# Designing a minibinder against methylmalonyl-CoA epimerase

The target is methylmalonyl-CoA epimerase from Actinomycetota.

Target sequence: MAQRPHPDVSPPPGVPPAAPPTAGVATTPDPAGAGLLRIDHVGIAVADLDQAIEFHQTLFGMCCEQVEEHPGEGVREATMRVGPDPAASRVQLLAPLSPSSAVARFLDRSGPGLQHVAYTVADLDATCSALRDRGIRLLYRAAVTGTAGSRVNFVHPRDAGGALVELVEPAEAG

Starting binder sequence: MRLELKDFAVTVREEDGEEYVVIRLLEEGPDGGPRRVVNEQRIYNPEIVDDVLDNIREYPDDVDFLRDYFDILLFALRKRR

This is the structural model for those sequences.
């Protein structure tokens, strides 16, 4: 039997479904209307960036796509792609450039580990409006441009629920 | 306006009617000596300036919140152009 990709919600081959969206089978409740699509990336604080890059490449076969330094913020980071799909989630390895950086303080408090999660959303303004309607504050009142023309915001630190949460609207595919 | 935390000195300045924020990163000197400015960031985006002012004014005595806020703000802005 030929093996074809058949995601749980894929329509049959060659025929689009005529039915309306399935209720209660393919849907996930979204009571706030946040509209999260997937994990865009996770950030991992590490003490030594070069060692962490080597570790993730050697052990897990991740691809290091970019290394950047942000001296003003005291952060050096690497973007690691998970697996062969160019659209896959990334791991951001984050190392301090100074003892006063946010990453250095995270390491002092918690040791190396997960520092933040970023969720992909289709419409950042709508997501932020929905969260604000529930009393959740965002870091910025207006979205800020991020990597490669993406738009980003963060859940306000007082309201983050114990983890730093980033919201990412990808740039349109050119 | 001026705010001083262990790891930050934050000053709001005005030139020609426009406000901007200066954030200085600080390190403690040897043997607890005077803190040194090890880096400085300036924020001119008026919406972000307003956000900073609002958070300082709303939580003026909540040192832990303000440290977390400025940590996250600088982390978030690391990719600005």
């Amino acid at each position: 039997m030929a093996q074809r990709p058949h995601p749980d919600v894929s329509p049959p081959p060659g025929v689009p479904p005529a039915a309306p969206p399935t209720a209660g089978v393919a849907t996930t409740p979204d009571p706030a209307g946040a509209g999260l699509l997937r994990i865009d990336h996770v950030g991992i604080a590490v003490a030594d960036l070069d060692q962490a890059i080597e570790f993730h490449q050697t052990l897990f076969g991740m691809c290091c796509e970019q290394v950047e330094e942000h001296p003003g913020e005291g952060v050096r980071e690497a973007t690691m792609r998970v697996g062969p799909d160019p659209a896959a989630s990334r791991v951001q390895l984050l190392a301090p450039l100074s003892p006063s950086s946010a990453v250095a303080r995270f390491l002092d408090r918690s040791g190396p580990g997960l520092q933040h999660v970023a969720y992909t959303v289709a419409d950042l303004d709508a997501t932020c409006s929905a969260l604000r309607d529930r009393g959740i504050r965002l870091l910025y009142r207006a979205a800020v441009t991020g990597t490669a023309g993406s738009r980003v915001n963060f859940v306000h630190p007082r309201d983050a629920g114990g983890a730093l949460v980033e919201l990412v609207e990808p740039a349109e595919a050119g | 306006m001026r705010l001083e935390l262990k790891d930050f000195a934050v000053t709001v300045r005005e030139e020609d009617g426009e406000e901007y924020v200066v954030i200085r990163l600080l390190e403690e000197g040897p043997d607890g000596g005077p803190r040194r400015v090890v880096n400085e960031q300036r924020i001119y985006n008026p919406e972000i300036v307003d956000d900073v002012l609002d958070n300082i004014r709303e939580y003026p005595d909540d040192v832990d919140f303000l440290r977390d806020y400025f940590d996250i703000l600088l982390f978030a802005l690391r990719k600005r152009r």

All structures and outcomes here are computed predictions, untested by experiment.

## Arg78→Ser

What happens when Arg78, in the binder's second helix, shrinks to serine?

Result: The mutation is predicted to be tolerated, and the starting sequence remains the working design. Serine still rests against target Glu73 and Val75, but gives up arginine's salt bridge to Glu77, hydrogen bond to Gln92 and contacts with His70. New interactions elsewhere, including a salt bridge from binder Asp71 to target Arg109, may compensate.

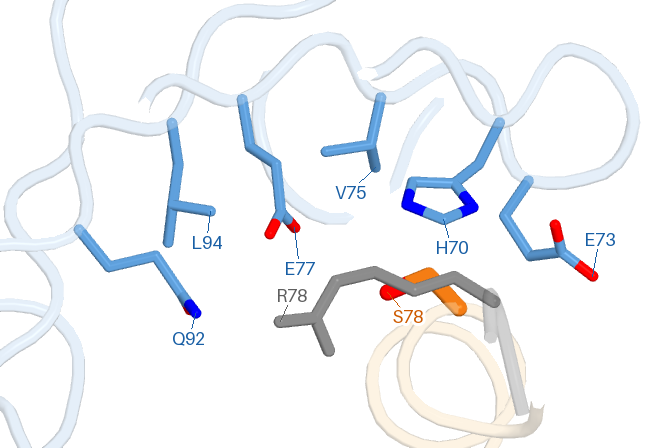
Arg78→Ser near target His70, Glu77 and Gln92, with the old side chain gray, the new one orange and target residues blue. Throughout, dashed lines are the polar contacts of just the one model drawn; the text follows the consensus of the predictions, so the two can differ.

## Arg80→Ala

How does alanine fare in place of Arg80, in the binder's tail?

Result: Predicted binding hardly changes, so Arg80 stays. A salt bridge to target Glu73 gives way to glancing contact with Val144 and Thr145, suggesting that this charge pair is dispensable.

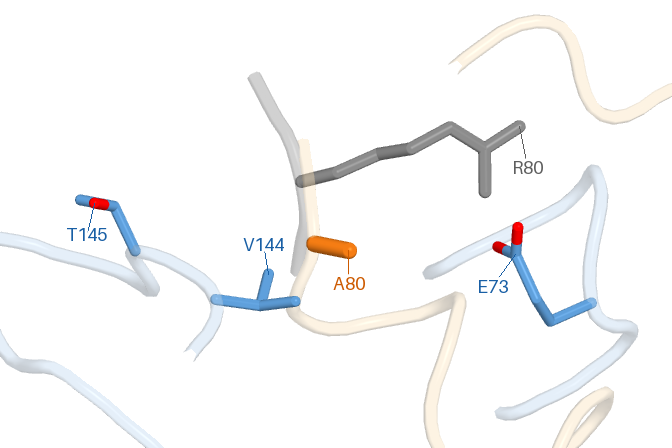
Arg80→Ala with target Glu73, Val144 and Thr145.

## Asp62→Tyr

What if tyrosine replaces Asp62, in the loop between the binder's helices?

Result: This is predicted to be severely damaging and is dropped. Aspartate forms a salt bridge with target Arg158, which a bulky, neutral ring cannot reproduce. That loss may be responsible, but the candidate cannot be placed reliably on the target, so its contacts are unknown.

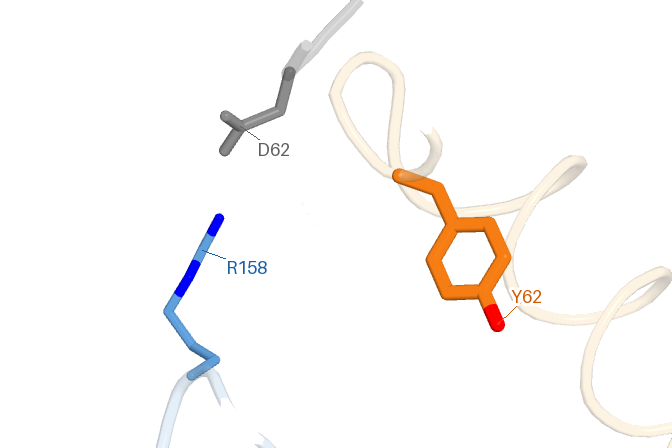
Asp62→Tyr laid onto the earlier design's pose, beside target Arg158.

## Glu58→Phe

What does exchanging Glu58 for phenylalanine do in the binder's first helix?

Result: The exchange is predicted to weaken binding, and Glu58 stays. Neither side chain touches the target consistently. Contacts shift elsewhere, with binder Tyr59 losing its hydrogen bond to target Arg137, but they offer no clear explanation.

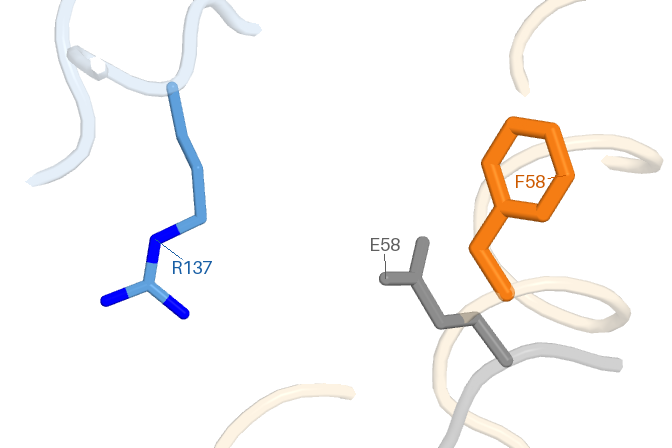
Glu58→Phe with target Arg137.

## Phe75→Asn + Ala76→Phe

Suppose the aromatic ring moves one position along the binder's second helix, leaving asparagine behind. What follows?

Result: The pair is predicted to impair binding greatly and is discarded. Binder Phe75 originally nestles among target Leu94, Gln115, His116 and Leu164, while Ala76 fits against target Tyr140 and Phe154. Afterwards, Asn75 touches target Ala102 and hydrogen-bonds to Gln115, and Phe76 meets target His116, Phe154 and Leu164.

The binder also shifts on the target. Asparagine may fill the ring's former space poorly, or the new ring may crowd a site suited to alanine. Neither mutation can be blamed individually.

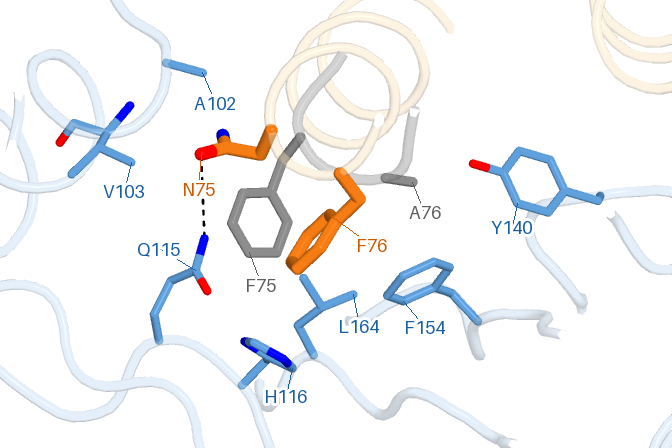
Phe75→Asn + Ala76→Phe among target Gln115, His116, Tyr140, Phe154 and Leu164.

## Asp51→Ser

How does the binder respond when Asp51, in its first helix, becomes a small, neutral serine?

Result: Serine is predicted to strengthen binding and enters the working design. It gives up aspartate's packing and salt bridge with target Arg141, keeps the hydrogen bond to that residue's backbone, and settles against target Tyr140. Meanwhile, binder Asp50 takes over the salt bridge. The likely benefit is added packing while a neighbor still balances the arginine's charge.

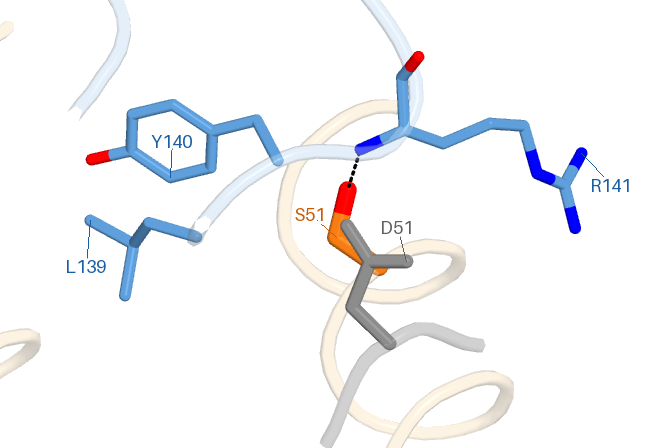
Asp51→Ser beside target Leu139, Tyr140 and Arg141.

## Arg80→Val

With Ser51 in place, what does valine do at binder position 80?

Result: It is predicted to be advantageous and is carried forward. In the working design, Arg80 only grazes target Thr145, whereas valine lies against Val144. Its branched, nonpolar side chain plausibly fits a patch that alanine only brushed, although alanine was tried before Ser51 was present.

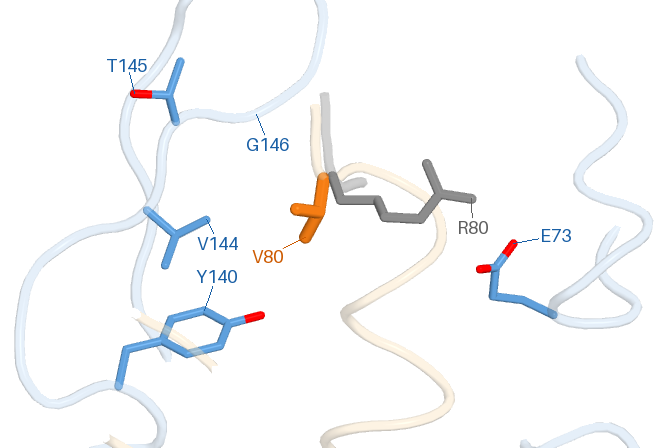
Arg80→Val near target Glu73, Val144 and Thr145.

## Phe65→Tyr

Does adding a hydroxyl to Phe65, in the binder's second helix, matter?

Result: The addition is predicted to be neutral and is not adopted. Both residues lean on target Arg137 and His156 and hydrogen-bond to His156 through their own backbone. The hydroxyl finds no new partner.

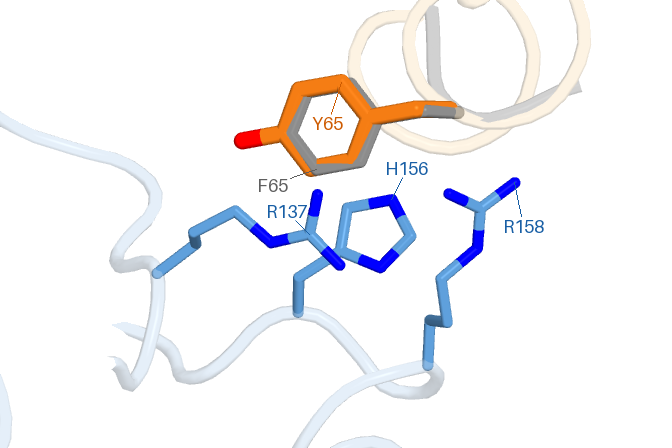
Phe65→Tyr with target Arg137, His156 and Arg158.

## Val38→Leu

What comes of lengthening Val38 to leucine in the binder's fourth strand?

Result: Modelled binding stays about level, and valine remains. Either side chain contacts target Ser100, so the extra carbon appears to reach nothing new.

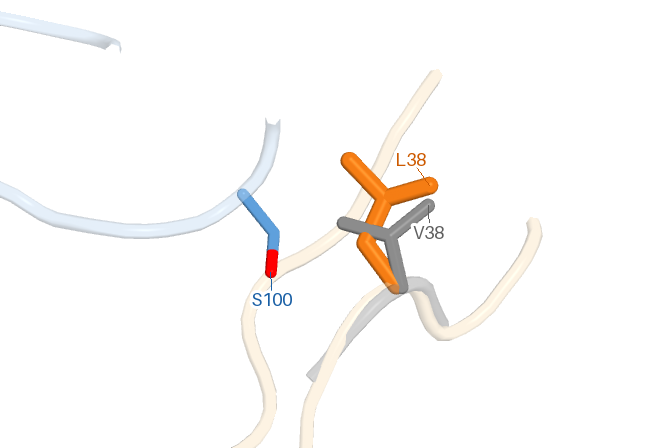
Val38→Leu beside target Ser100.

## Ser51→Asp

Now that the binder carries Val80, what if position 51 returns to aspartate?

Result: The reversal is predicted to impair binding, so serine stays. Aspartate regains its salt bridge to target Arg141 and still touches Tyr140. However, binder Asp50 loses its packing against Arg141, and binder Tyr69 loses a hydrogen bond to the backbone of target Leu139. Contact with Tyr140 alone therefore cannot explain serine's advantage, which may lie in how it lets nearby residues settle.

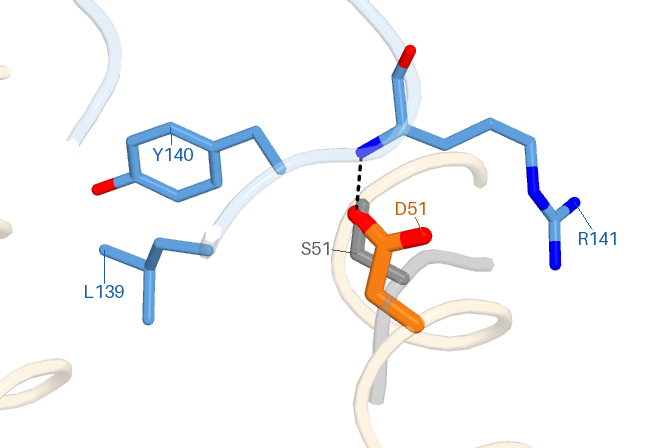
Ser51→Asp beside target Leu139, Tyr140 and Arg141.

## Leu74→Ile

How does isoleucine compare with Leu74 in the binder's second helix?

Result: The swap is predicted to be tolerated but is not kept. Both isomers merely skim target Glu73, so their branching probably matters little to the interface.

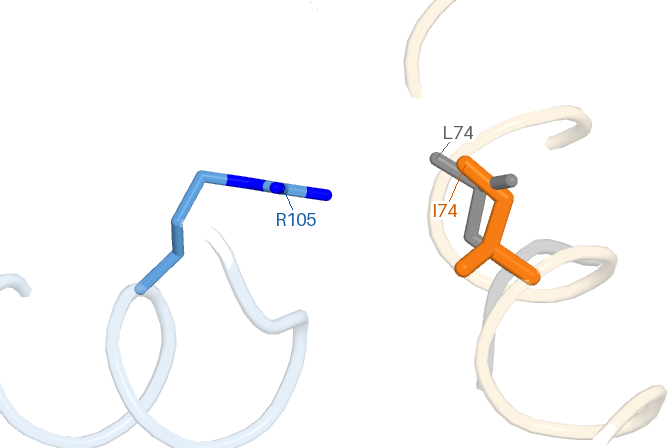
Leu74→Ile with target Arg105.

## Val38→Ile + Asn39→Tyr

What happens when these neighbors in the binder's fourth strand both grow?

Result: Together they leave predicted binding much the same, and neither is retained. Ile38 touches target Ser100 as valine does. Tyr39 turns a faint contact with target Gly72 into packing and a hydrogen bond to its backbone, but binder Gln41 switches its own hydrogen bond from Gly72 to target Glu73. This looks like a rearrangement with little net gain.

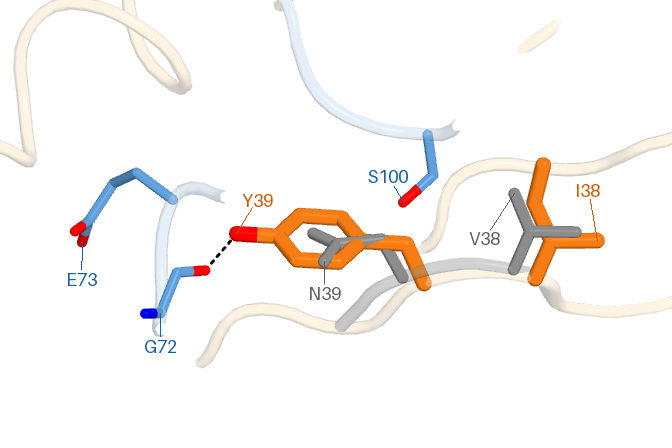
Val38→Ile + Asn39→Tyr near target Gly72, Glu73 and Ser100.

## Asp71→Tyr

What is the effect of trading Asp71, in the binder's second helix, for an aromatic ring?

Result: Tyrosine is predicted to be tolerated, leaving the working design unchanged. Salt bridges to target Arg105 and Arg109 give way to packing against Ala102 and Arg105. Binder Asp68 now pairs with Arg105, which may help explain why this substitution is harmless here but costly at position 62.

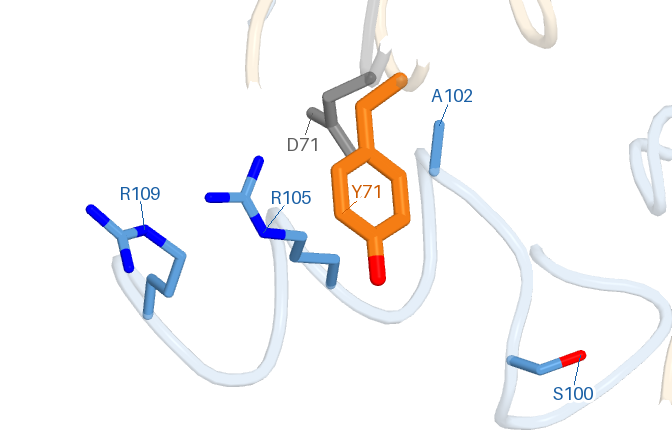
Asp71→Tyr with target Ala102, Arg105 and Arg109.

## Gln41→Lys

How does a positive charge fare at position 41 of the binder's fourth strand?

Result: Little change in binding is predicted, and glutamine stays. A hydrogen bond to the backbone of target Gly72 is exchanged for a salt bridge with Glu73. Surface charge pairs compete with water, which may make this an even trade.

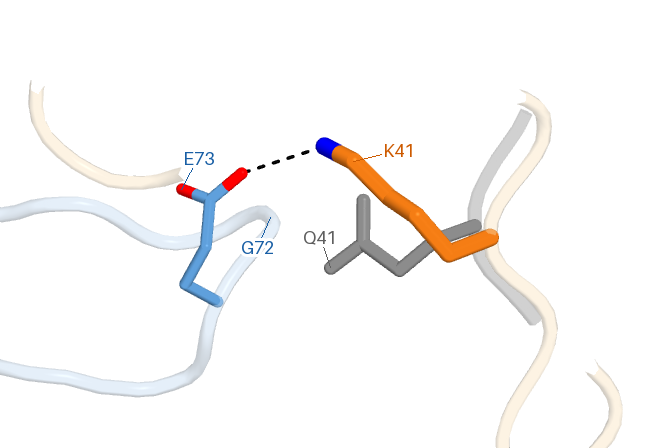
Gln41→Lys beside target Gly72 and Glu73.

## Tyr59→Asn + Phe65→Tyr

What if Tyr59, in the loop between the binder's helices, becomes asparagine while Phe65 becomes tyrosine?

Result: The combination is predicted to improve binding, and both mutations join the working design. Asn59 hydrogen-bonds to target Arg137, where Tyr59 simply rested against it. Tyr65 preserves phenylalanine's contacts with target Arg137 and His156. Because Phe65→Tyr alone is neutral in the same background, the gain probably comes from asparagine's compact polar group, alone or in concert with Tyr65.

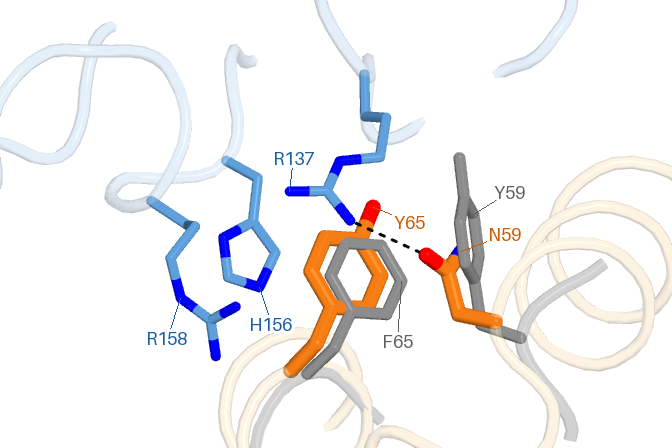
Tyr59→Asn + Phe65→Tyr near target Arg137, His156 and Arg158.

## The resulting design and the target's preferences

The best design carries Asp51→Ser + Tyr59→Asn + Phe65→Tyr + Arg80→Val. It is predicted to bind far better than the starting binder, with a confidently modelled interface.

Its sequence is: MRLELKDFAVTVREEDGEEYVVIRLLEEGPDGGPRRVVNEQRIYNPEIVDSVLDNIRENPDDVDYLRDYFDILLFALRKVR

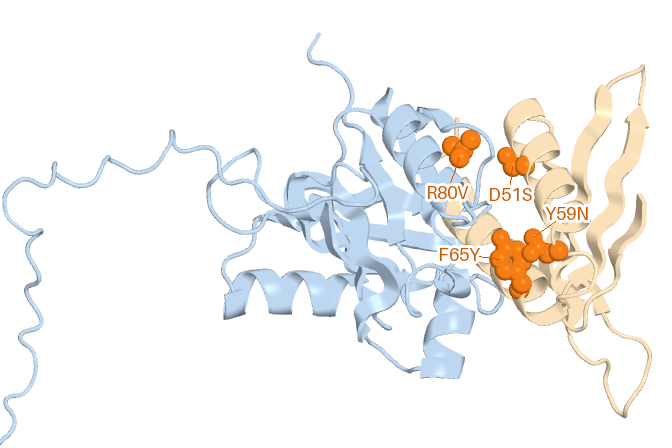
The whole complex, with the target pale blue, the binder pale orange and the mutated side chains as orange spheres.

The predictions favor a largely nonpolar core on the binder's second helix. Ile72 meets target Leu139, Pro157 and Leu164, aromatic Phe75 sits among target Leu94, Val103, Gln115 and His116, and small Ala76 faces target Phe154. Either phenylalanine or tyrosine serves at position 65, and valine at 80 extends the packing to target Val144.

Around that core, they favor compact polar or acidic binder residues facing the target's arginines: Ser51 with Asp50 and Asp54 at Arg141, Asn59 at Arg137, and Asp62 at Arg158. Binder positions 38, 39, 41, 71, 74 and 78 accept the substitutions tried without benefiting.

The predictions argue against tyrosine at 62, phenylalanine at 58, aspartate at 51, and moving the ring from 75 to 76. They also favor judging each salt bridge together with its neighbors, since making one can cost contacts nearby.